# Nanobody variants against a bacterial Roadblock/LC7/MglB protein

An arginine juts from a helix near the N-terminus of this target, offering a binder both a positive charge and a long stem to pack against. The protein is a predicted bacterial regulator of Ras-like GTPase activity from the Roadblock/LC7/MglB family, and most of the remaining site lies along its C-terminal helix.

Target sequence: MPFKSLLKRLLEDIPGALGAIIVDWEGESVDHVTRVDDYDIKVLGAHGGIILSQLKDTLSRIDSGELEQVVIRAGEKKILISPLTEEYLLILELGQAAIAARAAYKMHLCVDALRDEFVFD

Starting nanobody: EVQLVESGGGVVQPGGSLRLSCAASGFTVDPHNMYWYRQAAGIERELIASIILGDITKYVDSVKGRFTISRDNSENTMYLQMNSLRAEDTGLYYCAARVPVGYISVIYWGQGTLVTVSS

Structure prediction before any mutation:
Amino acid sequence: MPFKSLLKRLLEDIPGALGAIIVDWEGESVDHVTRVDDYDIKVLGAHGGIILSQLKDTLSRIDSGELEQVVIRAGEKKILISPLTEEYLLILELGQAAIAARAAYKMHLCVDALRDEFVFD
Amino acid sequence: EVQLVESGGGVVQPGGSLRLSCAASGFTVDPHNMYWYRQAAGIERELIASIILGDITKYVDSVKGRFTISRDNSENTMYLQMNSLRAEDTGLYYCAARVPVGYISVIYWGQGTLVTVSS
Repeated sequence: MPFKSLLKRLLEDIPGALGAIIVDWEGESVDHVTRVDDYDIKVLGAHGGIILSQLKDTLSRIDSGELEQVVIRAGEKKILISPLTEEYLLILELGQAAIAARAAYKMHLCVDALRDEFVFD
Repeated sequence: EVQLVESGGGVVQPGGSLRLSCAASGFTVDPHNMYWYRQAAGIERELIASIILGDITKYVDSVKGRFTISRDNSENTMYLQMNSLRAEDTGLYYCAARVPVGYISVIYWGQGTLVTVSS
């Protein structure tokens, strides 16, 4: 299974990225790669499902389309969270130097590649 | 605007080789995720090789070691080198690309090139 190699490539393609993790919606880790201590990315992984579920609930109340990506900016950090499949999600942690729009595009390519591993449209 | 045009198909004997080309326009092959599929008569189209995130390659077991996917960024073209061809490799070969459009991705298909492996 090439998850680790895809995550490594994602980090290589995004200057300023600190880490990436794939978890299930209950927070169980599938794989992760980090350039720094992995505490933050593991905490994000453990809570990603709850964050996305609450946002999906909110969006459903206003008749929005499907949740595609969440961008969180908190001080020096940016966090991108994307649903991957019905069972998994991807989280990307960015440092201050990272350009969020560039990171979001690269993450989109990575999500497409990972989805093609599971299900093809 | 986006177009994929396959070429290089033909008739070849078992054990022979062919190189398929997929010329892309309307987007650049780097860094997009691109694929080769094949369809034998009466069977659904199957993914056989992919080149993703610029240069990560993946193959199904039935072609691994015999087929090589690659690309040439200067020619904006993806290739499939097929060696040690077998009768069961006969089919219509398609290239495909998954390209972001806004917040979604669209899959684009070529029209296919026919490969026939026969004695």

Every structure and every effect on binding here was a computational call, with nothing measured. Numbering is sequential along each chain and follows no antibody scheme. Each variant was built on the baseline, meaning the best design up to that point.

## 1. P100A

Here P100A was examined, shortening a CDR3 proline that rested against the target's Tyr105, His108 and Leu109. Predicted binding was greatly diminished, and no reliable pose emerged. Alanine probably lost both the ring's packing and its restraint on the loop.

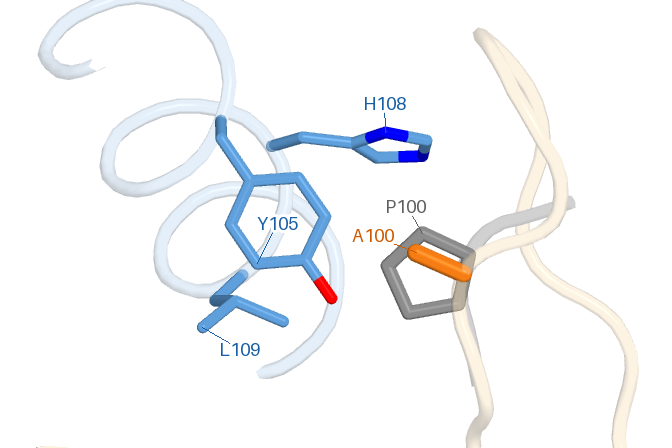
P100A overlaid on the baseline pose, with the old side chain gray, the new one orange, and target Tyr105, His108 and Leu109 blue. The close-ups each come from a single predicted structure, whose polar contacts are dashed; the text follows the consensus of the predictions, so the two can differ.

## 2. I56R

The binder's Ile56, in CDR2, lay against target Arg9. As for I56R, the nanobody ended up binding worse in the prediction. Its placement was uncertain, but a charge may be unwelcome where a nonpolar side chain had packed.

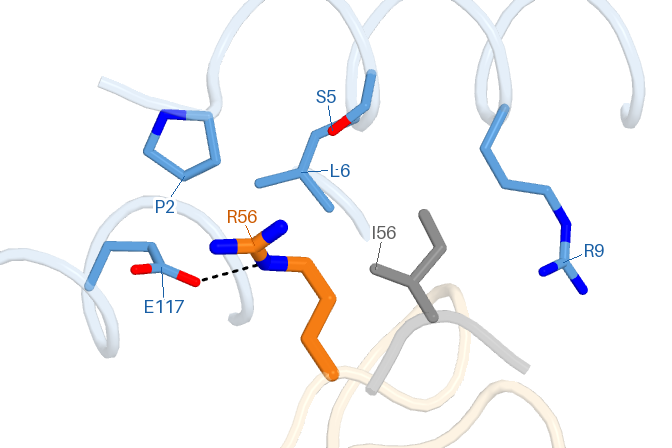
I56R with target Pro2, Ser5, Leu6, Arg9 and Glu117.

## 3. L53R, G54Y and D55R

These CDR2 replacements surrounded target Arg9. Binder Leu53 hydrogen-bonded to it through the backbone and packed against it and target Leu109 and Cys110. Binder Gly54 grazed the arginine, and Asp55 formed a salt bridge with it.

The combination was likely a major setback for predicted binding, and gave no trustworthy complex. Repulsion between the new arginines and Arg9 was plausible, though no replacement could be blamed individually.

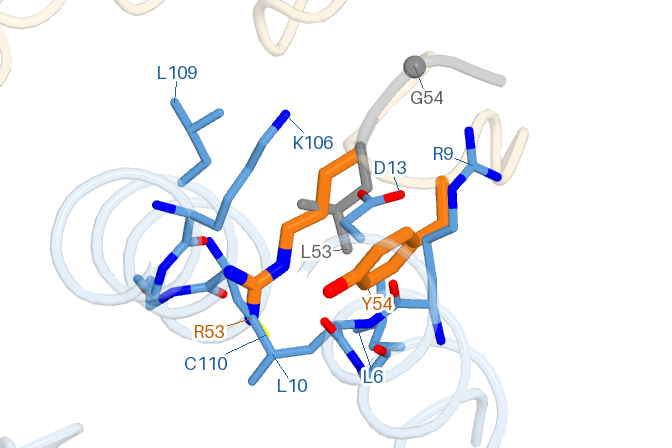
L53R and G54Y overlaid on the baseline pose, with target residues including Leu6, Arg9, Leu109 and Cys110.

## 4. H32W, Y103S and S105K

In CDR1, His32 hydrogen-bonded to target Tyr105. In CDR3, Tyr103 brushed target Glu68 and His108, while Ser105 hydrogen-bonded to target His108 and Asp112. Introducing H32W, Y103S and S105K gave a steep decline in predicted binding. Lost hydrogen bonds may have contributed, but there was no dependable structure to check.

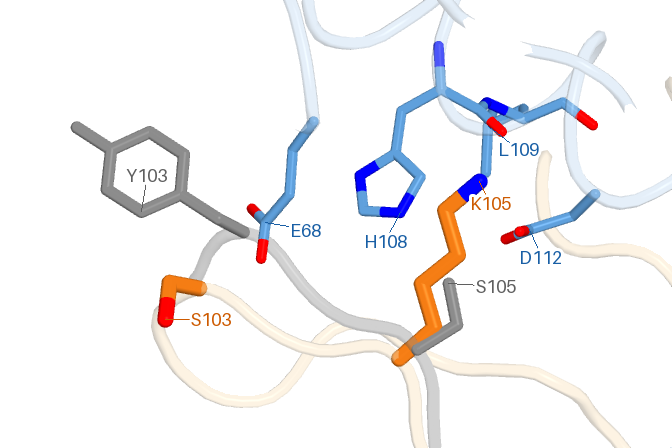
S105K and Y103S overlaid on the baseline pose, with target Glu68, His108, Leu109 and Asp112.

## 5. P100F

This replacement put an aromatic ring where the binder's proline met target Tyr105, His108 and Leu109. When P100F was modeled, the complex was strongly destabilized and its geometry left unclear. Since alanine also fared badly, proline's shape and rigidity seemed to matter more than hydrophobic bulk.

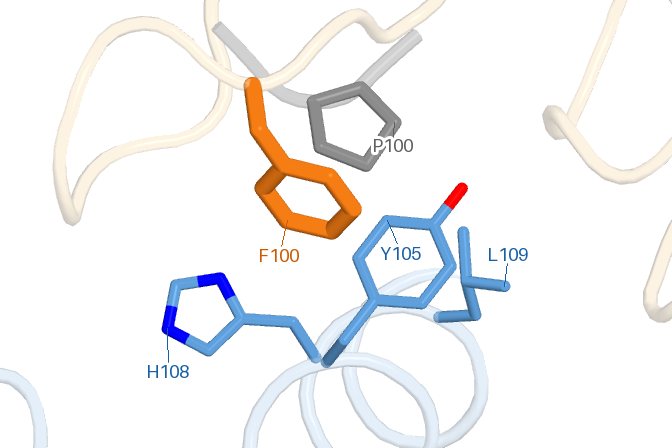
P100F with target Tyr105, His108 and Leu109.

## 6. I56D

I56D placed an acid where the binder's isoleucine had leaned on target Arg9. Predicted binding worsened, with no convincing pose to show a salt bridge. Both charges had now done poorly here, suggesting that the position's value lay in nonpolar packing.

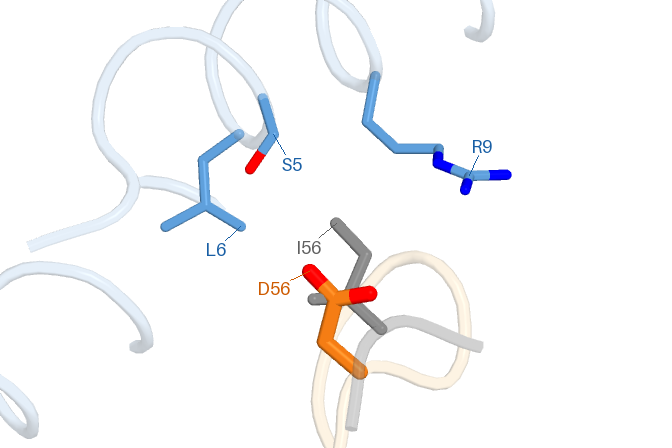
I56D with target Ser5, Leu6 and Arg9.

## 7. S105K

Here S105K was examined alone, removing the binder hydroxyl that bonded to target His108 and Asp112. Computed binding was sharply diminished, and the nanobody could not be placed reliably. Lysine was probably too long for this polar niche. This replacement could account for variant 4, although its companions there were not thereby cleared.

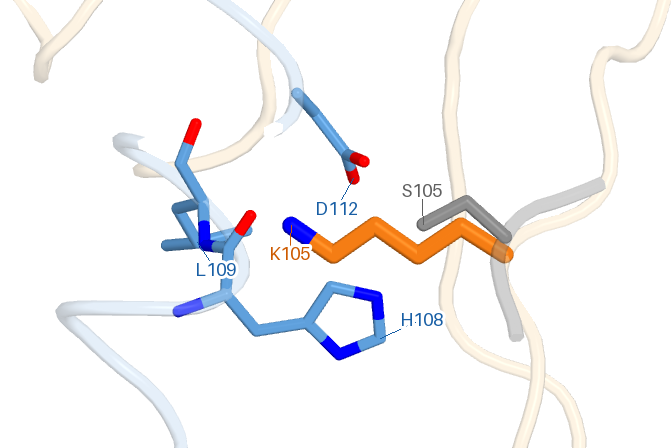
S105K overlaid on the baseline pose, with target His108, Leu109 and Asp112.

## 8. I52P

Ile52 in CDR2 sat against target Leu6 and Ala113. With I52P, the nanobody ended up binding about as well as before in the model, so the baseline stayed.

Proline kept only the Ala113 contact. Target Arg9 lost its bonds to binder Asp55 and the Leu53 backbone, pairing instead with Asp30 in CDR1, and Leu53 left target Cys110. Binder His32 and Ser50 gained packing on target Leu109 and Phe120, respectively. The gains and losses apparently canceled.

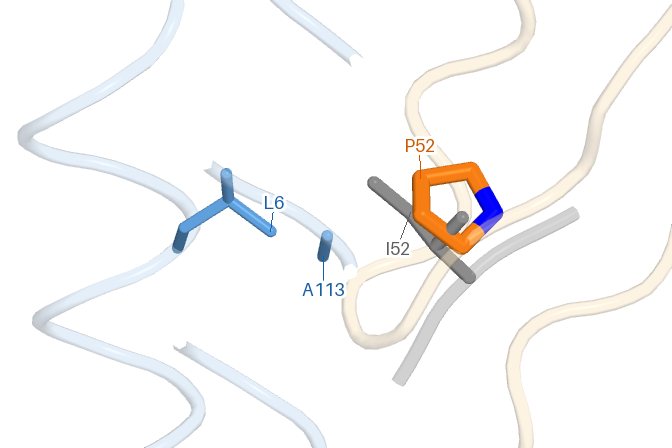
I52P with target Leu6 and Ala113.

## 9. L53M

Binder Leu53 packed against target Arg9, Leu109 and Cys110. L53M was likely a wash for predicted binding and was not kept. Methionine retained the backbone hydrogen bond to Arg9 and the packing on Arg9 and Cys110, trading Leu109 for target Leu6, Leu10 and Ala113. Binder Tyr103 also settled against target Glu68. Methionine's flexibility may have offset its wider reach.

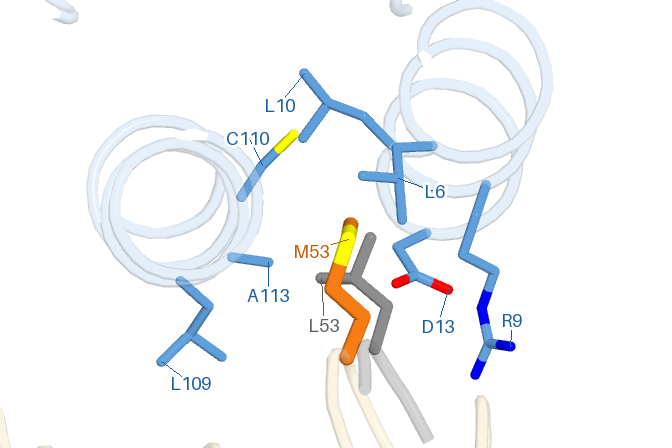
L53M with target residues including Leu6, Arg9, Leu10, Cys110 and Ala113.

## 10. I52L

This replacement moved the branch point of the CDR2 side chain touching target Leu6 and Ala113. Introducing I52L gave an improvement in predicted binding, and the variant became the baseline.

Leucine kept Ala113 but not Leu6. Target Arg9 switched its salt bridge from binder Asp55 to Asp30 and lost its bond to the Leu53 backbone. Binder His32 gained packing on target Tyr105 and Leu109, while Leu53 left Leu109. Leucine may have seated the loops better, but proline caused similar shifts without benefit, so the contacts did not fully explain the gain.

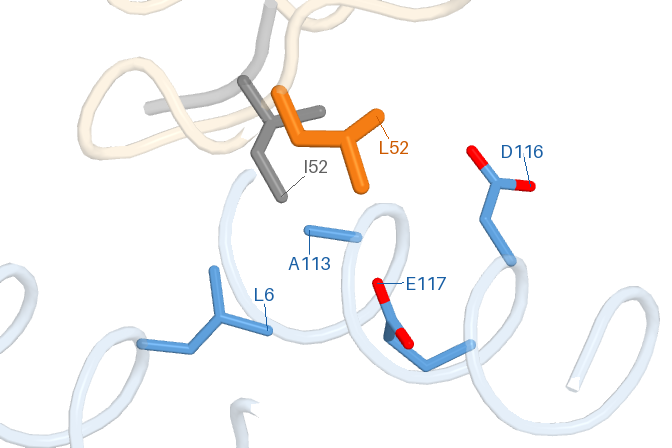
I52L with target Leu6, Ala113, Asp116 and Glu117.

## 11. P100A

In the Leu52 baseline, binder Pro100 still lay against target Tyr105, His108 and Leu109. When P100A was modeled here, the complex was severely destabilized and had no well-defined arrangement. The CDR2 change had apparently not eased the dependence on this proline.

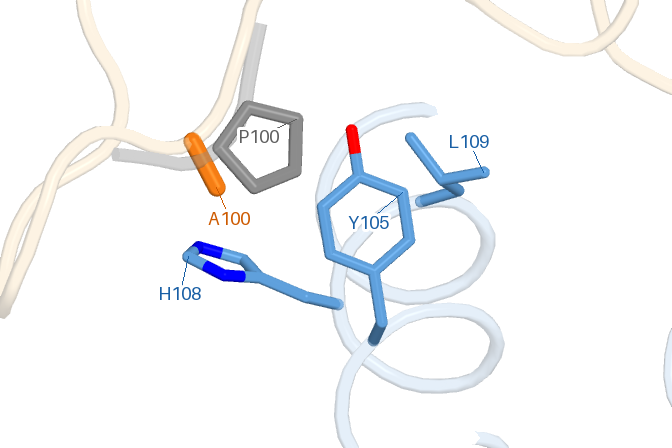
P100A overlaid on the Leu52 baseline pose, with target Tyr105, His108 and Leu109.

## 12. L53Q

Binder Leu53 now nestled among target Leu6, Arg9 and Cys110. Predicted binding with L53Q worsened greatly, leaving no contacts that could be trusted. Because similarly sized methionine had been tolerated on the earlier baseline, the likely problem was glutamine's polar amide in a greasy spot.

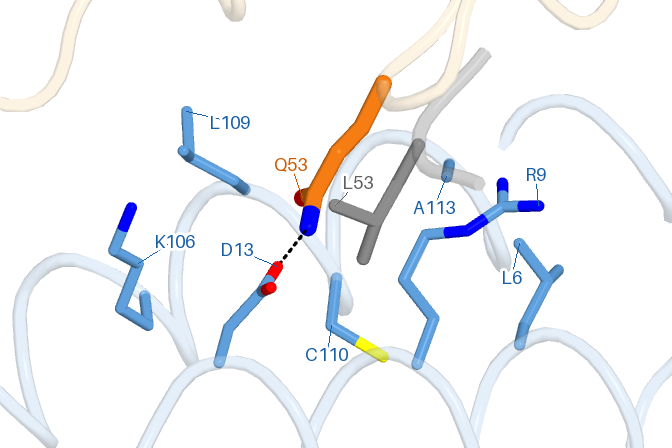
L53Q with target residues including Leu6, Arg9, Leu109 and Cys110.

## 13. R98Y

Here R98Y was examined, at a CDR3 arginine lying against target Asp112. Expected binding was much diminished, and the pose was unresolved. Arg98 had also paired with target Asp116 in the starting design, so this acidic stretch probably favored a flexible cation over a neutral ring.

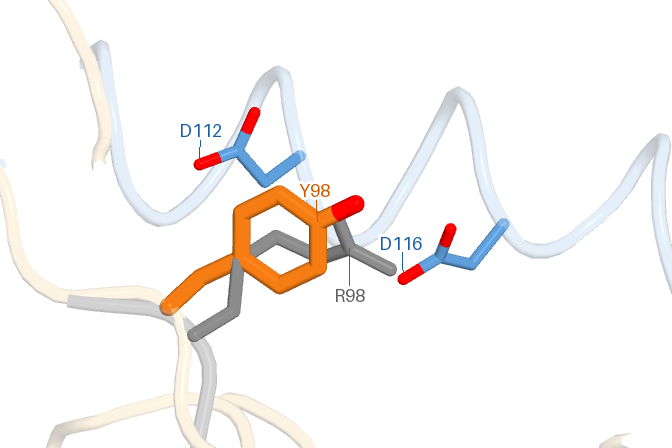
R98Y with target Asp112 and Asp116.

## 14. V29I, G54A and K58R

Val29 in CDR1 made no lasting target contact. In CDR2, Gly54 skimmed target Arg9, and Lys58 packed and formed a salt bridge with target Glu117. As for V29I, G54A and K58R together, the nanobody ended up binding far better in the prediction, and all were carried forward.

Ile29 still had no steady contact, while Ala54 packed against Arg9. Arg58 kept the salt bridge and lay against target Phe120. Binder Leu52 also reached Glu117, and His32 stopped packing on target Tyr105. The added methyl and the broad guanidinium group plausibly improved the fit, but no replacement was tested alone.

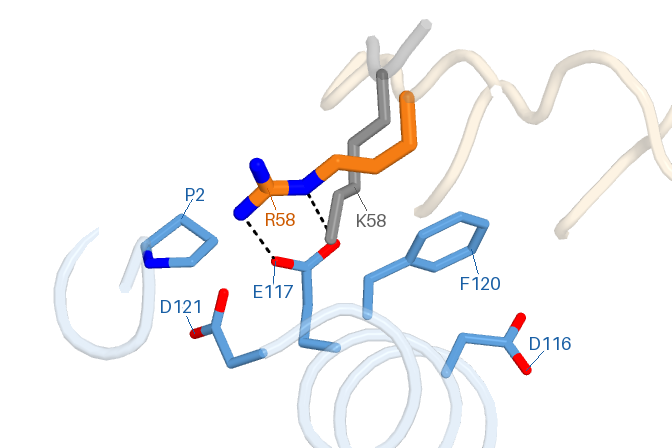
K58R with target Pro2, Asp116, Glu117, Phe120 and Asp121.

## 15. Y103L

Binder Tyr103 made only glancing contact with target Glu68, Gln69 and His108. Y103L was likely a wash for computed binding, and tyrosine stayed. Leucine touched the same residues just as lightly, as might be expected at the rim of an interface.

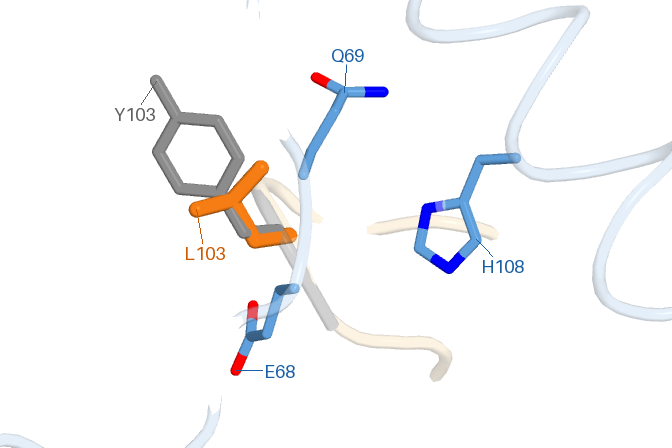
Y103L with target Glu68, Gln69 and His108.

## 16. S105E

Binder Ser105 still hydrogen-bonded to target His108 and Asp112. Introducing S105E brought a large decline in predicted binding, with no credible pose. Asp112 may have repelled glutamate, but lysine had suffered too, so excess length and loss of the hydroxyl better fitted both results.

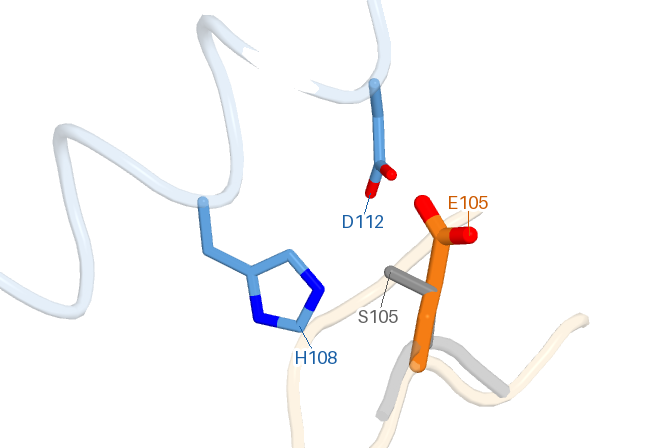
S105E overlaid on the baseline pose, with target His108 and Asp112.

## 17. P31N, L52W and I104L

Pro31 in CDR1 rested on target Leu109, Leu52 in CDR2 on target Ala113, Asp116 and Glu117, and Ile104 in CDR3 only lightly on target His108. When P31N, L52W and I104L were modeled together, the complex was heavily destabilized. Tryptophan may have crowded the helix, or asparagine weakened the packing, but the structure was too uncertain to tell.

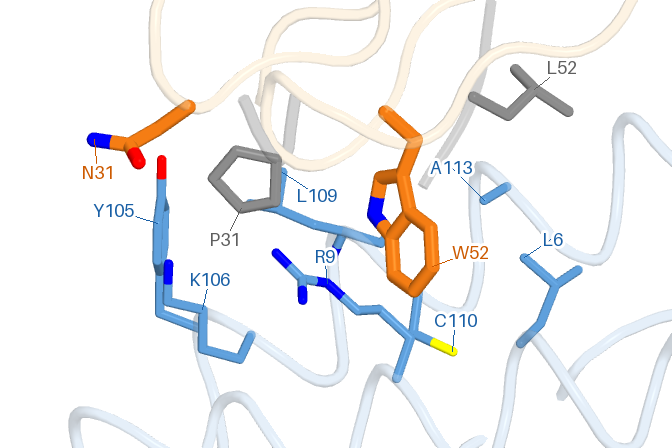
L52W and P31N with target residues including Leu6, Arg9, Leu109 and Ala113.

## 18. S50A, I56R and V99A

In CDR2, Ser50 grazed target Phe120, and Ile56 now packed against target Pro2 and Leu6. Val99 in CDR3 brushed target Tyr105. Predicted binding with S50A, I56R and V99A worsened drastically, and no pose was dependable. I56R was a reasonable suspect, having hurt on its own earlier, though the alanines may have added to the loss.

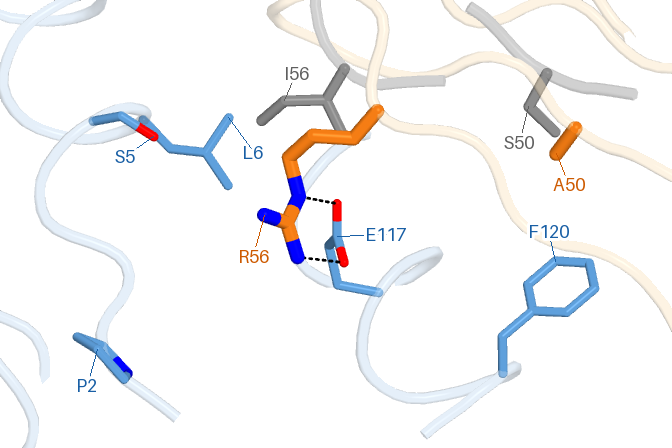
I56R and S50A with target Pro2, Ser5, Leu6, Glu117 and Phe120.

## What this target wants from a binder

The best design was variant 14, carrying V29I, I52L, G54A and K58R. It ranked far above the start in predicted binding, with moderate confidence in its modeled interface.

Final nanobody: EVQLVESGGGVVQPGGSLRLSCAASGFTIDPHNMYWYRQAAGIERELIASILLADITRYVDSVKGRFTISRDNSENTMYLQMNSLRAEDTGLYYCAARVPVGYISVIYWGQGTLVTVSS

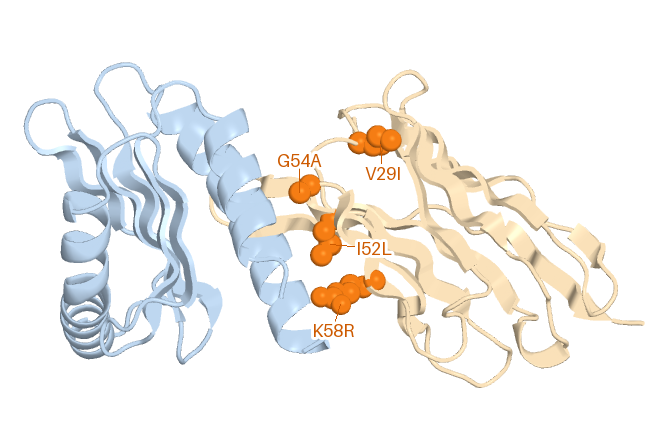
The final complex, with the target pale blue, the binder pale orange and the side chains that differ from the start as orange spheres.

Along the target's C-terminal helix, the predictions favored a closely fitted CDR3: rigid Pro100 against target Tyr105, His108 and Leu109, small Ser105 bonding to target His108 and Asp112, and cationic Arg98 beside target Asp112 and Asp116. In CDR1, Pro31 covered target Leu109, while His32, Asn33 and Tyr35 hydrogen-bonded to target Tyr105, the Leu109 backbone and Asp116, respectively. None of those CDR1 residues was changed alone.

In CDR2, they favored medium-sized nonpolar side chains: Leu52 over target Ala113, leucine or methionine at 53 near target Leu6 and Cys110, and Ile56 by target Pro2 and Leu6. The best design met target Arg9 with packing from Leu53 and Ala54 and a salt bridge from Asp30. Its Arg58 paired with target Glu117 and joined framework Leu47 against target Phe120.

The predictions disfavored replacing binder Pro100 or Arg98, putting either charge at 56 or 105, making 53 polar, and loading the CDR2 tip with bulky, basic residues. Binder position 103, at the rim, appeared more forgiving.